The starting design is a 72-residue minibinder against a bacterial Phage-Barnase-EndoU-ColicinE5/D-RelE like nuclease 2 domain-containing protein. All structures and binding effects described here are inferred by computation, not observed.

Target sequence: MNDEPLIFIDHNGRKIRLTSERQNHILEHPEMLEQLNKIRETISSPEIVIATDADKTVHVYHRYYNTTPVTSKFLLVVVKMLDDDAFILTAFFSNRSKKGSILWQA

Starting design: NKKLRRKLEETKALVKASGNPDIIFRMSMVAALYEYLFDDDPDDDDEGAISTLFGLLEEAVEKMRVENQQQQ

Modelled complex:
């Protein structure tokens, strides 16, 4: 009804929405509790952004963190890009860099 | 990881059979993310990625159950 999404601004000034539904999904994993600040930082200052090969409108923002609840990991924030909209599908810690089309690299 | 691959394929089939465009749209994103994470190493033991994909797949199944009940 009136669950206003959080708005994050990415490194290019684009608005990325995080709805309460997607936030609840992310927080079902206990290591993601209290990690909204890292999600915000990864969107605003990613180290690399990669488009998936299977769907070029799915962009994965990456940033490495030396300290997380689960040791040193990349945070991956997965964003679906639409014409006039973009939203976070999920976010999680991963130990991998992956292949894909590099859209941005710091 | 074989368990995740099997769950992915099972969920893709269920979603396709449902004919629900919103759930099919969600599933296409999940499949793209799976390929991104595991295409070069399907046996990768990345617990965070594996757990996340299981959660996304279970979410798609639950959406189908809710929408089927609403059609009754």
């Amino acid at each position: 009804m009136n669950d206003e999404p959080l708005i994050f601004i990415d490194h290019n000034g684009r608005k990325i929405r995080l709805t309460s539904e997607r936030q609840n999904h992310i927080l079902e994993h206990p290591e993601m509790l209290e990690q909204l600040n890292k999600i915000r930082e990864t969107i605003s200052s990613p180290e690399i952004v990669i488009a998936t090969d299977a769907d070029k409108t799915v962009h994965v923002y990456h940033r490495y963190y030396n300290t997380t609840p689960v040791t040193s990991k990349f945070l991956l924030v997965v964003v679906k890009m639409l014409d006039d909209d973009a939203f976070i599908l999920t976010a999680f810690f991963s130990n991998r860099s992956k292949k894909g089309s590099i859209l941005w690299q710091a | 990881n074989k368990k995740l691959r099997r769950k992915l394929e099972e969920t893709k089939a269920l979603v396709k059979a449902s004919g629900n465009p919103d759930i099919i749209f969600r599933m296409s994103m999940v499949a793209a993310l799976y390929e991104y994470l595991f295409d070069d190493d399907p046996d990768d033991d990345d617990e965070g990625a594996i757990s996340t994909l299981f959660g996304l797949l279970e979410e798609a199944v639950e959406k189908m159950r809710v929408e089927n009940q609403q059609q009754q």

The binder's helix 2 lies across the target's strands, with F25, M29, L33, Y36 and L37 facing a surface that includes target V60, V78, K80, L89 and F92. In the following loop, binder D44 and D46 form salt bridges with target R96 and K98. Helix 3 runs toward a target helix, where binder E59 and K63 pair with target R22 and E21. Each round mutates the current lead, the best design so far.

## Round 1: L37→F + D46→E

L37→F + D46→E is predicted to weaken binding. The phenylalanine adds packing on target L76, while the longer loop glutamate keeps its hydrogen bond to target S94 but loses the salt bridge to K98. That loss may outweigh the new packing, though the two effects cannot be separated.

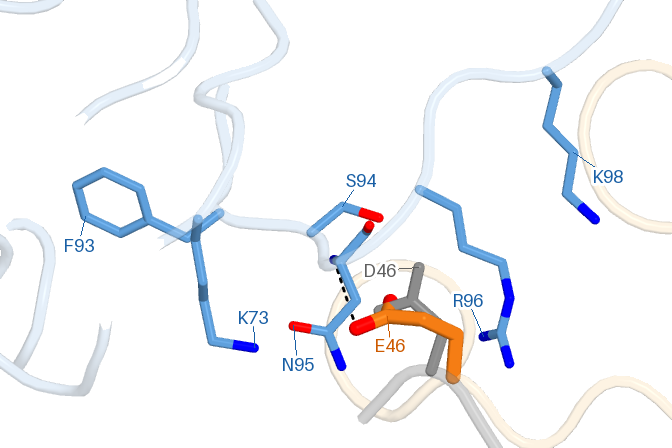
D46→E is shown near target S94, N95, R96 and K98, with the old side chain gray, the new one orange and target residues blue. Each close-up shows one of several predicted models, with close polar atoms joined by dashes; the text goes by what most predictions agree on, which may be fewer bonds.

## Round 2: F38→S + D41→L

F38→S + D41→L is expected to hurt. Both positions, in helix 2 and the loop respectively, only graze target R96 before and after. Binder D44 loses its salt bridge to that arginine, which suggests an indirect effect on how the loop sits.

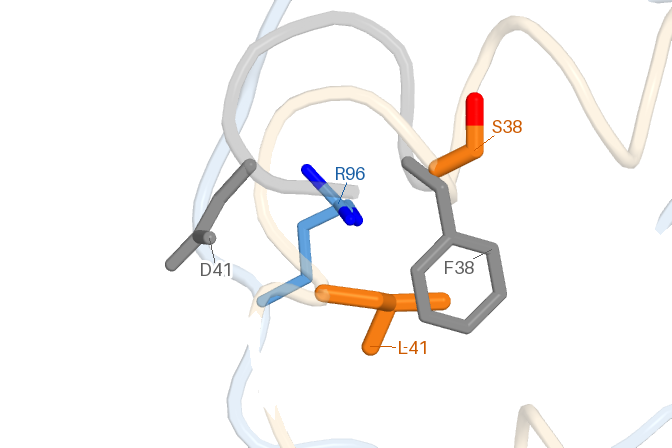
F38→S + D41→L is shown beside target R96, with the old binder laid onto the new pose.

## Round 3: R26→W + L37→Y

R26→W + L37→Y is predicted to be neutral, so the start remains the current lead. In helix 2, tryptophan trades a salt bridge with target E21 for packing on L89, while tyrosine reaches target L76 and hydrogen bonds to S94. Binder D46 loses its own bond to that serine, so gains and losses may cancel.

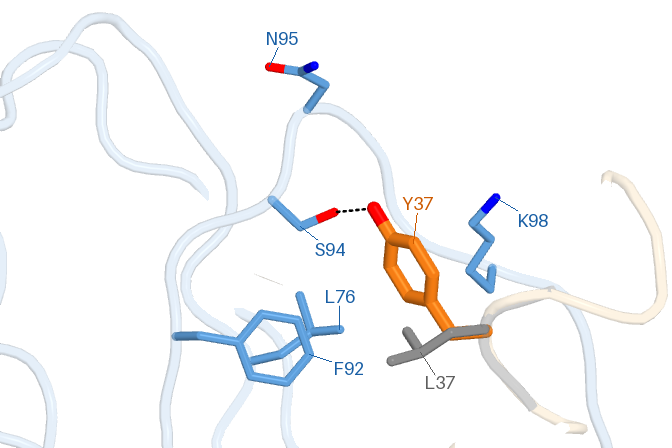
L37→Y is shown among target L76, F92, S94 and K98.

## Round 4: R26→F

With R26→F alone, predicted binding is stronger, and this variant becomes the current lead. The arginine pairs with target E21 but also sits close to the positive R22. Phenylalanine rests against target L89 instead. Nonpolar packing and relief from repulsion apparently count for more than the salt bridge.

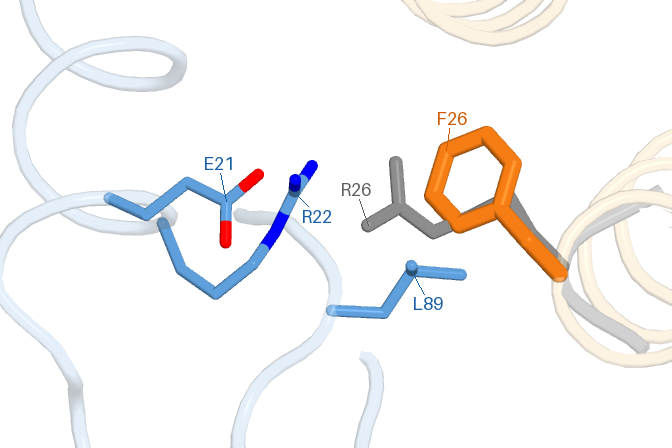
R26→F is shown with target E21, R22 and L89.

## Round 5: F25→E + M29→I

The F25→E + M29→I variant is expected to be a much weaker binder. In the current lead, these helix 2 residues cover target K80, L82, F87 and L89. The variant cannot be placed reliably, so its contacts are unknown. A charge on this largely nonpolar patch is one plausible cause.

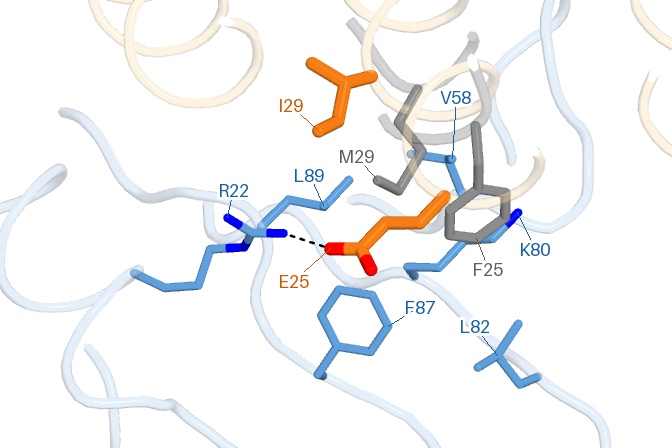
F25→E + M29→I is shown with target K80, L82, F87 and L89.

## Round 6: L37→M + E58→D

L37→M + E58→D is predicted to be beneficial, and both mutations carry forward. Leucine at this stage touches only target F92, whereas the longer, flexible methionine also reaches L76 and K98. Binder L33 gains contact with target F92 too. Position 58 in helix 3 has no lasting contact either way, making methionine the likelier contributor, although it is not tested alone.

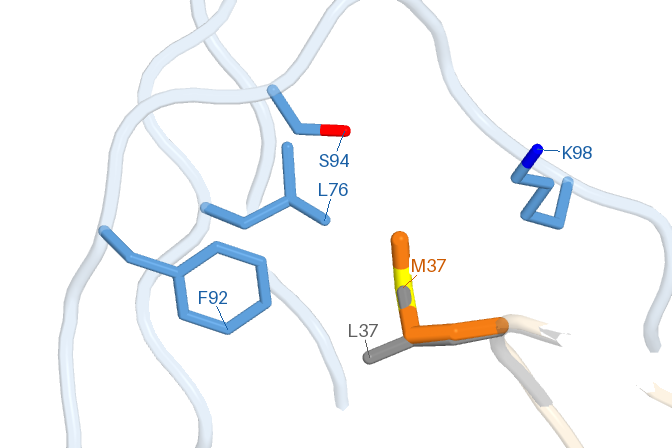
L37→M is shown among target L76, F92 and K98.

## Round 7: D46→E + A49→Q

Predicted binding is far weaker with D46→E + A49→Q. The loop residue lets go of target S94, and the glutamine in helix 3 takes over the hydrogen bond. Binder L33, Y36 and M37 lose packing on target F92, I50 and L76, respectively, suggesting that the larger side chains unsettle helix 2.

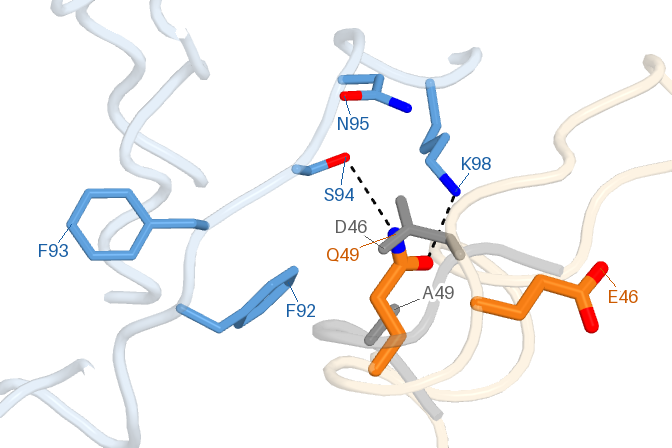
D46→E + A49→Q is shown near target F92, S94 and K98.

## Round 8: M29→A + S51→A

M29→A + S51→A is predicted to be deleterious. Alanine is too short to replace the methionine's packing on target K80, F87 and L89. In helix 3, removing the serine hydroxyl ends a hydrogen bond to target H29. New contacts from binder A32 to target A54 and D55 do not appear to compensate.

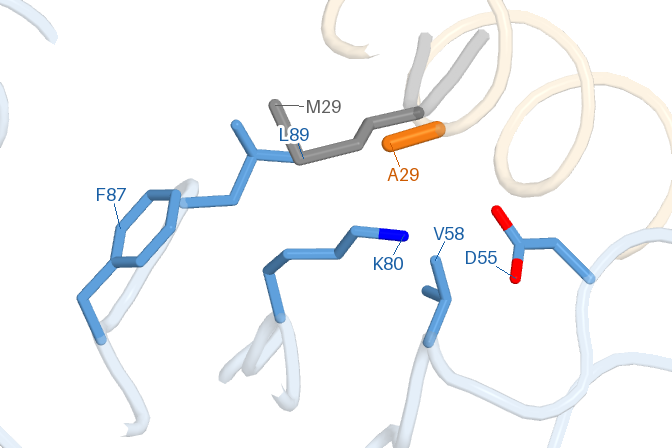
M29→A is shown with target V58, K80, F87 and L89.

## Round 9: M37→L + E59→R

M37→L + E59→R is expected to give a weaker binder. Returning to leucine gives up target L76 and K98. In helix 3, the arginine pairs with target E21 but faces the like charge of R22, and binder K63 loses its salt bridge. Either mutation could be responsible.

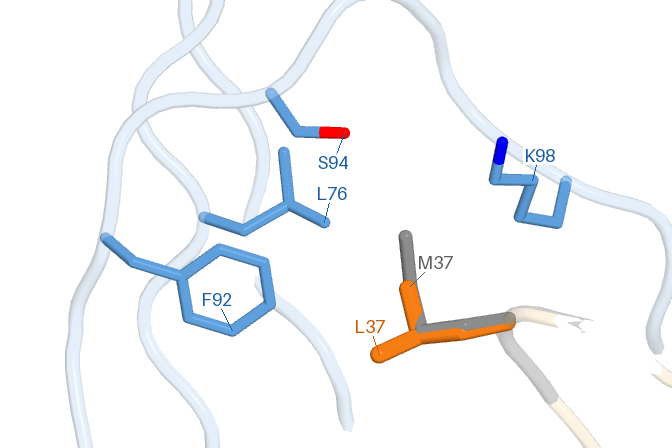
M37→L is shown beside target L76, F92 and K98.

## Round 10: F25→V + Y36→D

F25→V + Y36→D is predicted to weaken binding sharply. The tyrosine lies against target I50, T52, V60, H62 and K98, hydrogen bonding to H62 and the K98 backbone. Aspartate retains only target T52, while valine loses target K80 and L82. Helix 2 thus gives up packing at widely separated points.

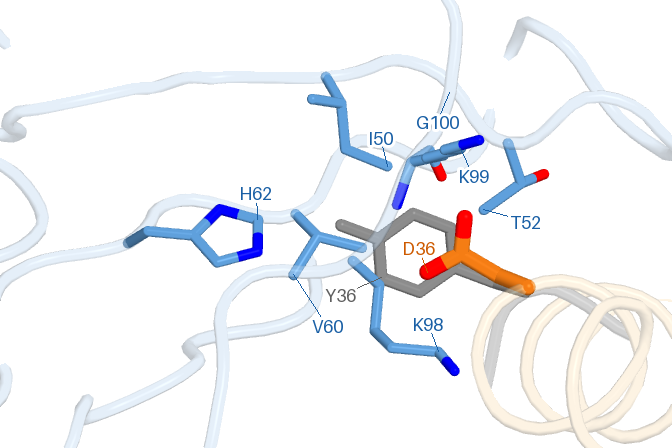
Y36→D is shown among target I50, T52, V60, H62 and K98.

## Round 11: F26→Y + S51→G

Predicted binding is about the same with F26→Y + S51→G, and the current lead stays. Tyrosine meets target L89 just as phenylalanine does. Glycine drops the hydrogen bond to target H29, which suggests that this bond is dispensable and that M29→A is the larger cost in round 8.

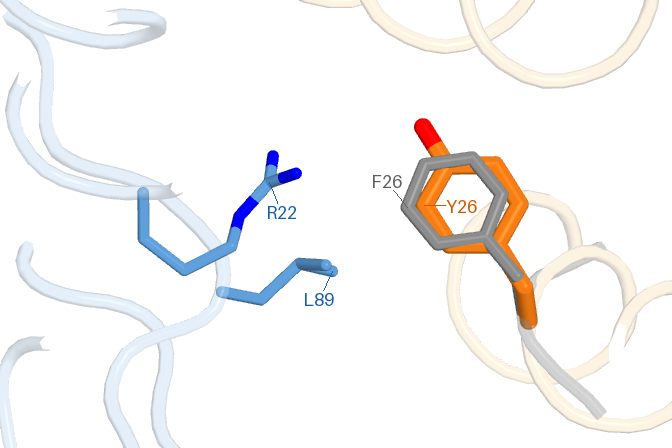
F26→Y is shown with target R22 and L89.

## Round 12: Y36→V

Y36→V by itself is expected to hurt. Valine touches only target T52 and has no hydroxyl for H62 or the K98 backbone. A salt bridge gained between binder D46 and target K98 does not make up the difference. The site seems to need tyrosine's reach and polar tip.

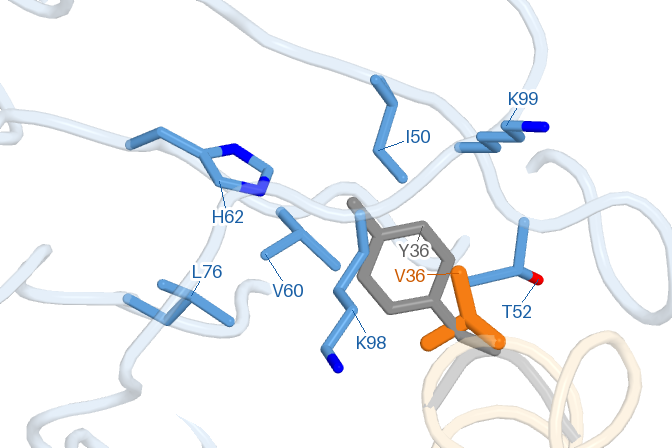
Y36→V is shown among target I50, T52, V60, H62 and K98.

## Round 13: L33→F + Y36→I

L33→F + Y36→I is predicted to be strongly deleterious. Phenylalanine adds target T90 to its contacts, and isoleucine settles against target A51, T52, V58 and V60, but the tyrosine's hydrogen bonds are gone. Extra bulk in the middle of helix 2 may compound that loss.

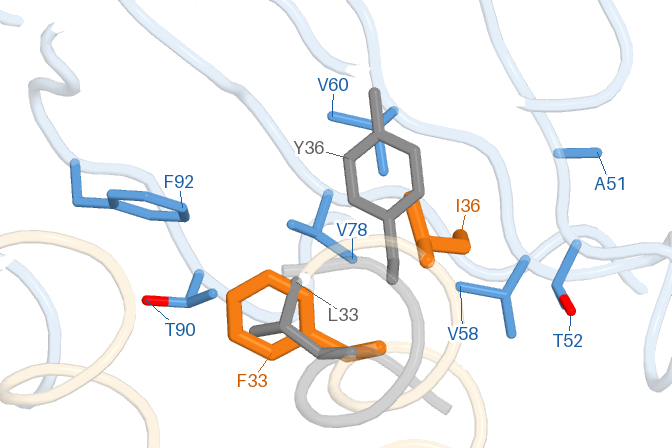
L33→F + Y36→I is shown with target T52, V58, V60, V78, T90 and F92.

## Round 14: F25→M + V66→R

F25→M + V66→R is expected to make little difference and is not kept. Methionine holds on to target K80 but not L82, and position 66 in helix 3 stays clear of the target. Another sizeable nonpolar side chain therefore seems acceptable at binder position 25.

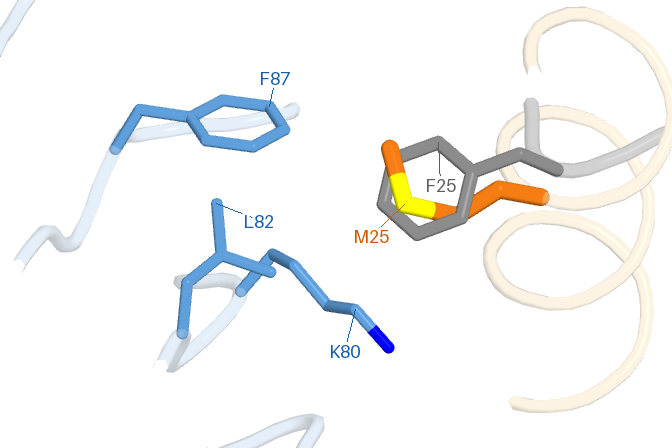
F25→M is shown beside target K80, L82 and F87.

## Round 15: A32→M

With A32→M, predicted binding is much weaker. The helix 2 alanine only brushes target T52, A54, D55 and V58. Methionine presses on target A54 and D55, while binder F25 loses target L82 and binder Y36 loses its bond to the target K98 backbone. The larger residue probably props the helix away from the surface.

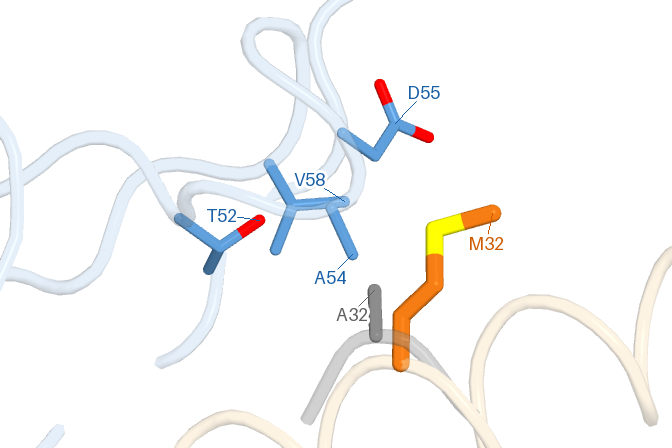
A32→M is shown with target T52, A54, D55 and V58.

## Round 16: M29→I

M29→I is predicted to be neutral, leaving the current lead in place. Isoleucine gives up target F87 but still covers K80 and L89, which appears sufficient. This points to F25→E, alone or in combination, as the problem in round 5.

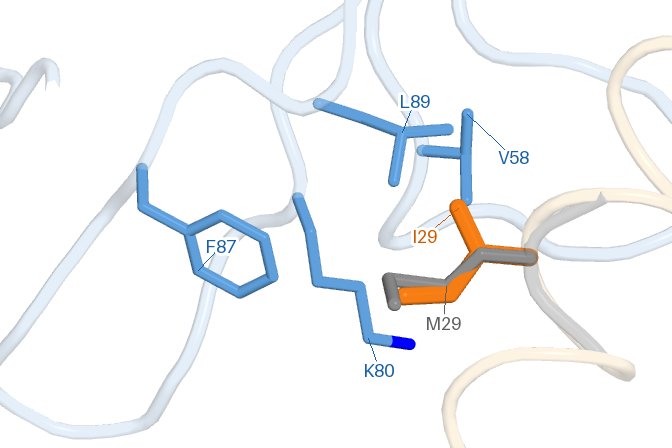
M29→I is shown among target V58, K80, F87 and L89.

## Round 17: D44→A + E67→Y

D44→A + E67→Y is expected to help, and the variant becomes the current lead. The loop aspartate, by now paired with target K98, gives way to an alanine that only skims target R96. Position 67 in helix 3 makes no persistent contact before or after. The contacts do not explain the gain.

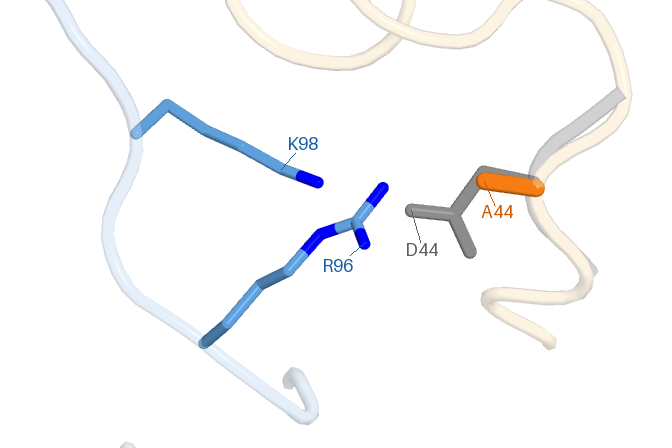
D44→A is shown near target R96 and K98.

## Round 18: Y36→H + L56→Q

Y36→H + L56→Q is predicted to weaken binding greatly. No dependable pose emerges, so only the old contacts offer clues. Histidine may be too short to reproduce the tyrosine's bonds, and glutamine puts a polar group where the helix 3 leucine meets target H25 and L89.

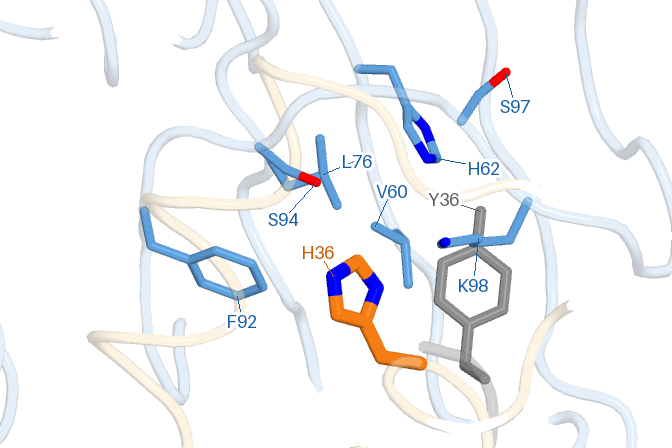
Y36→H is shown near target V60, H62 and K98, with the variant laid onto the earlier design's pose.

## The resulting design

The best design is that of round 17, carrying R26→F + L37→M + D44→A + E58→D + E67→Y. It is expected to be a far stronger binder than the start, and its interface is modelled with confidence.

Final sequence: NKKLRRKLEETKALVKASGNPDIIFFMSMVAALYEYMFDDDPDADDEGAISTLFGLLDEAVEKMRVYNQQQQ

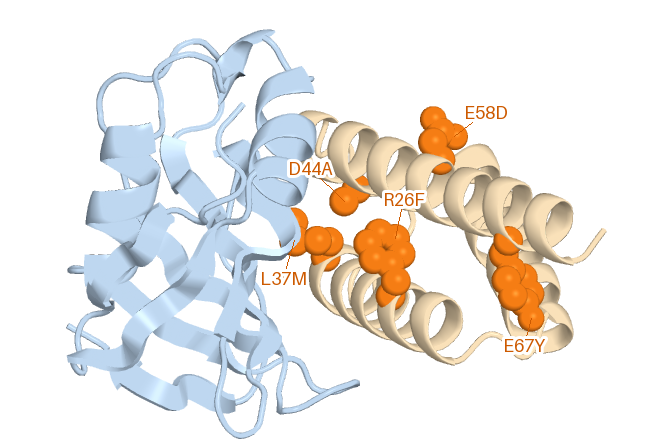
The whole final complex is shown with the target pale blue, the binder pale orange and side chains that differ from the start as orange spheres.

The predictions favor a largely nonpolar helix 2 lying close against the target's strands. Binder position 36 needs tyrosine, which combines packing with hydrogen bonds to target H62 and the K98 backbone. Position 26 suits phenylalanine or tyrosine against target L89, and the best designs place L33 and M37 over target F92. Binder positions 25 and 29 call for sizeable nonpolar residues, while 32 should stay small.

Beyond that helix, the favored designs keep binder D46 against target S94, a small A49 against target F92, L56 against target H25 and L89, and E59 and K63 opposite target R22 and E21, though none of these is tested alone. The predictions argue against shortening binder Y36, adding bulk at 32, enlarging 46 and 49 together, or putting charged or polar groups in place of the nonpolar contacts.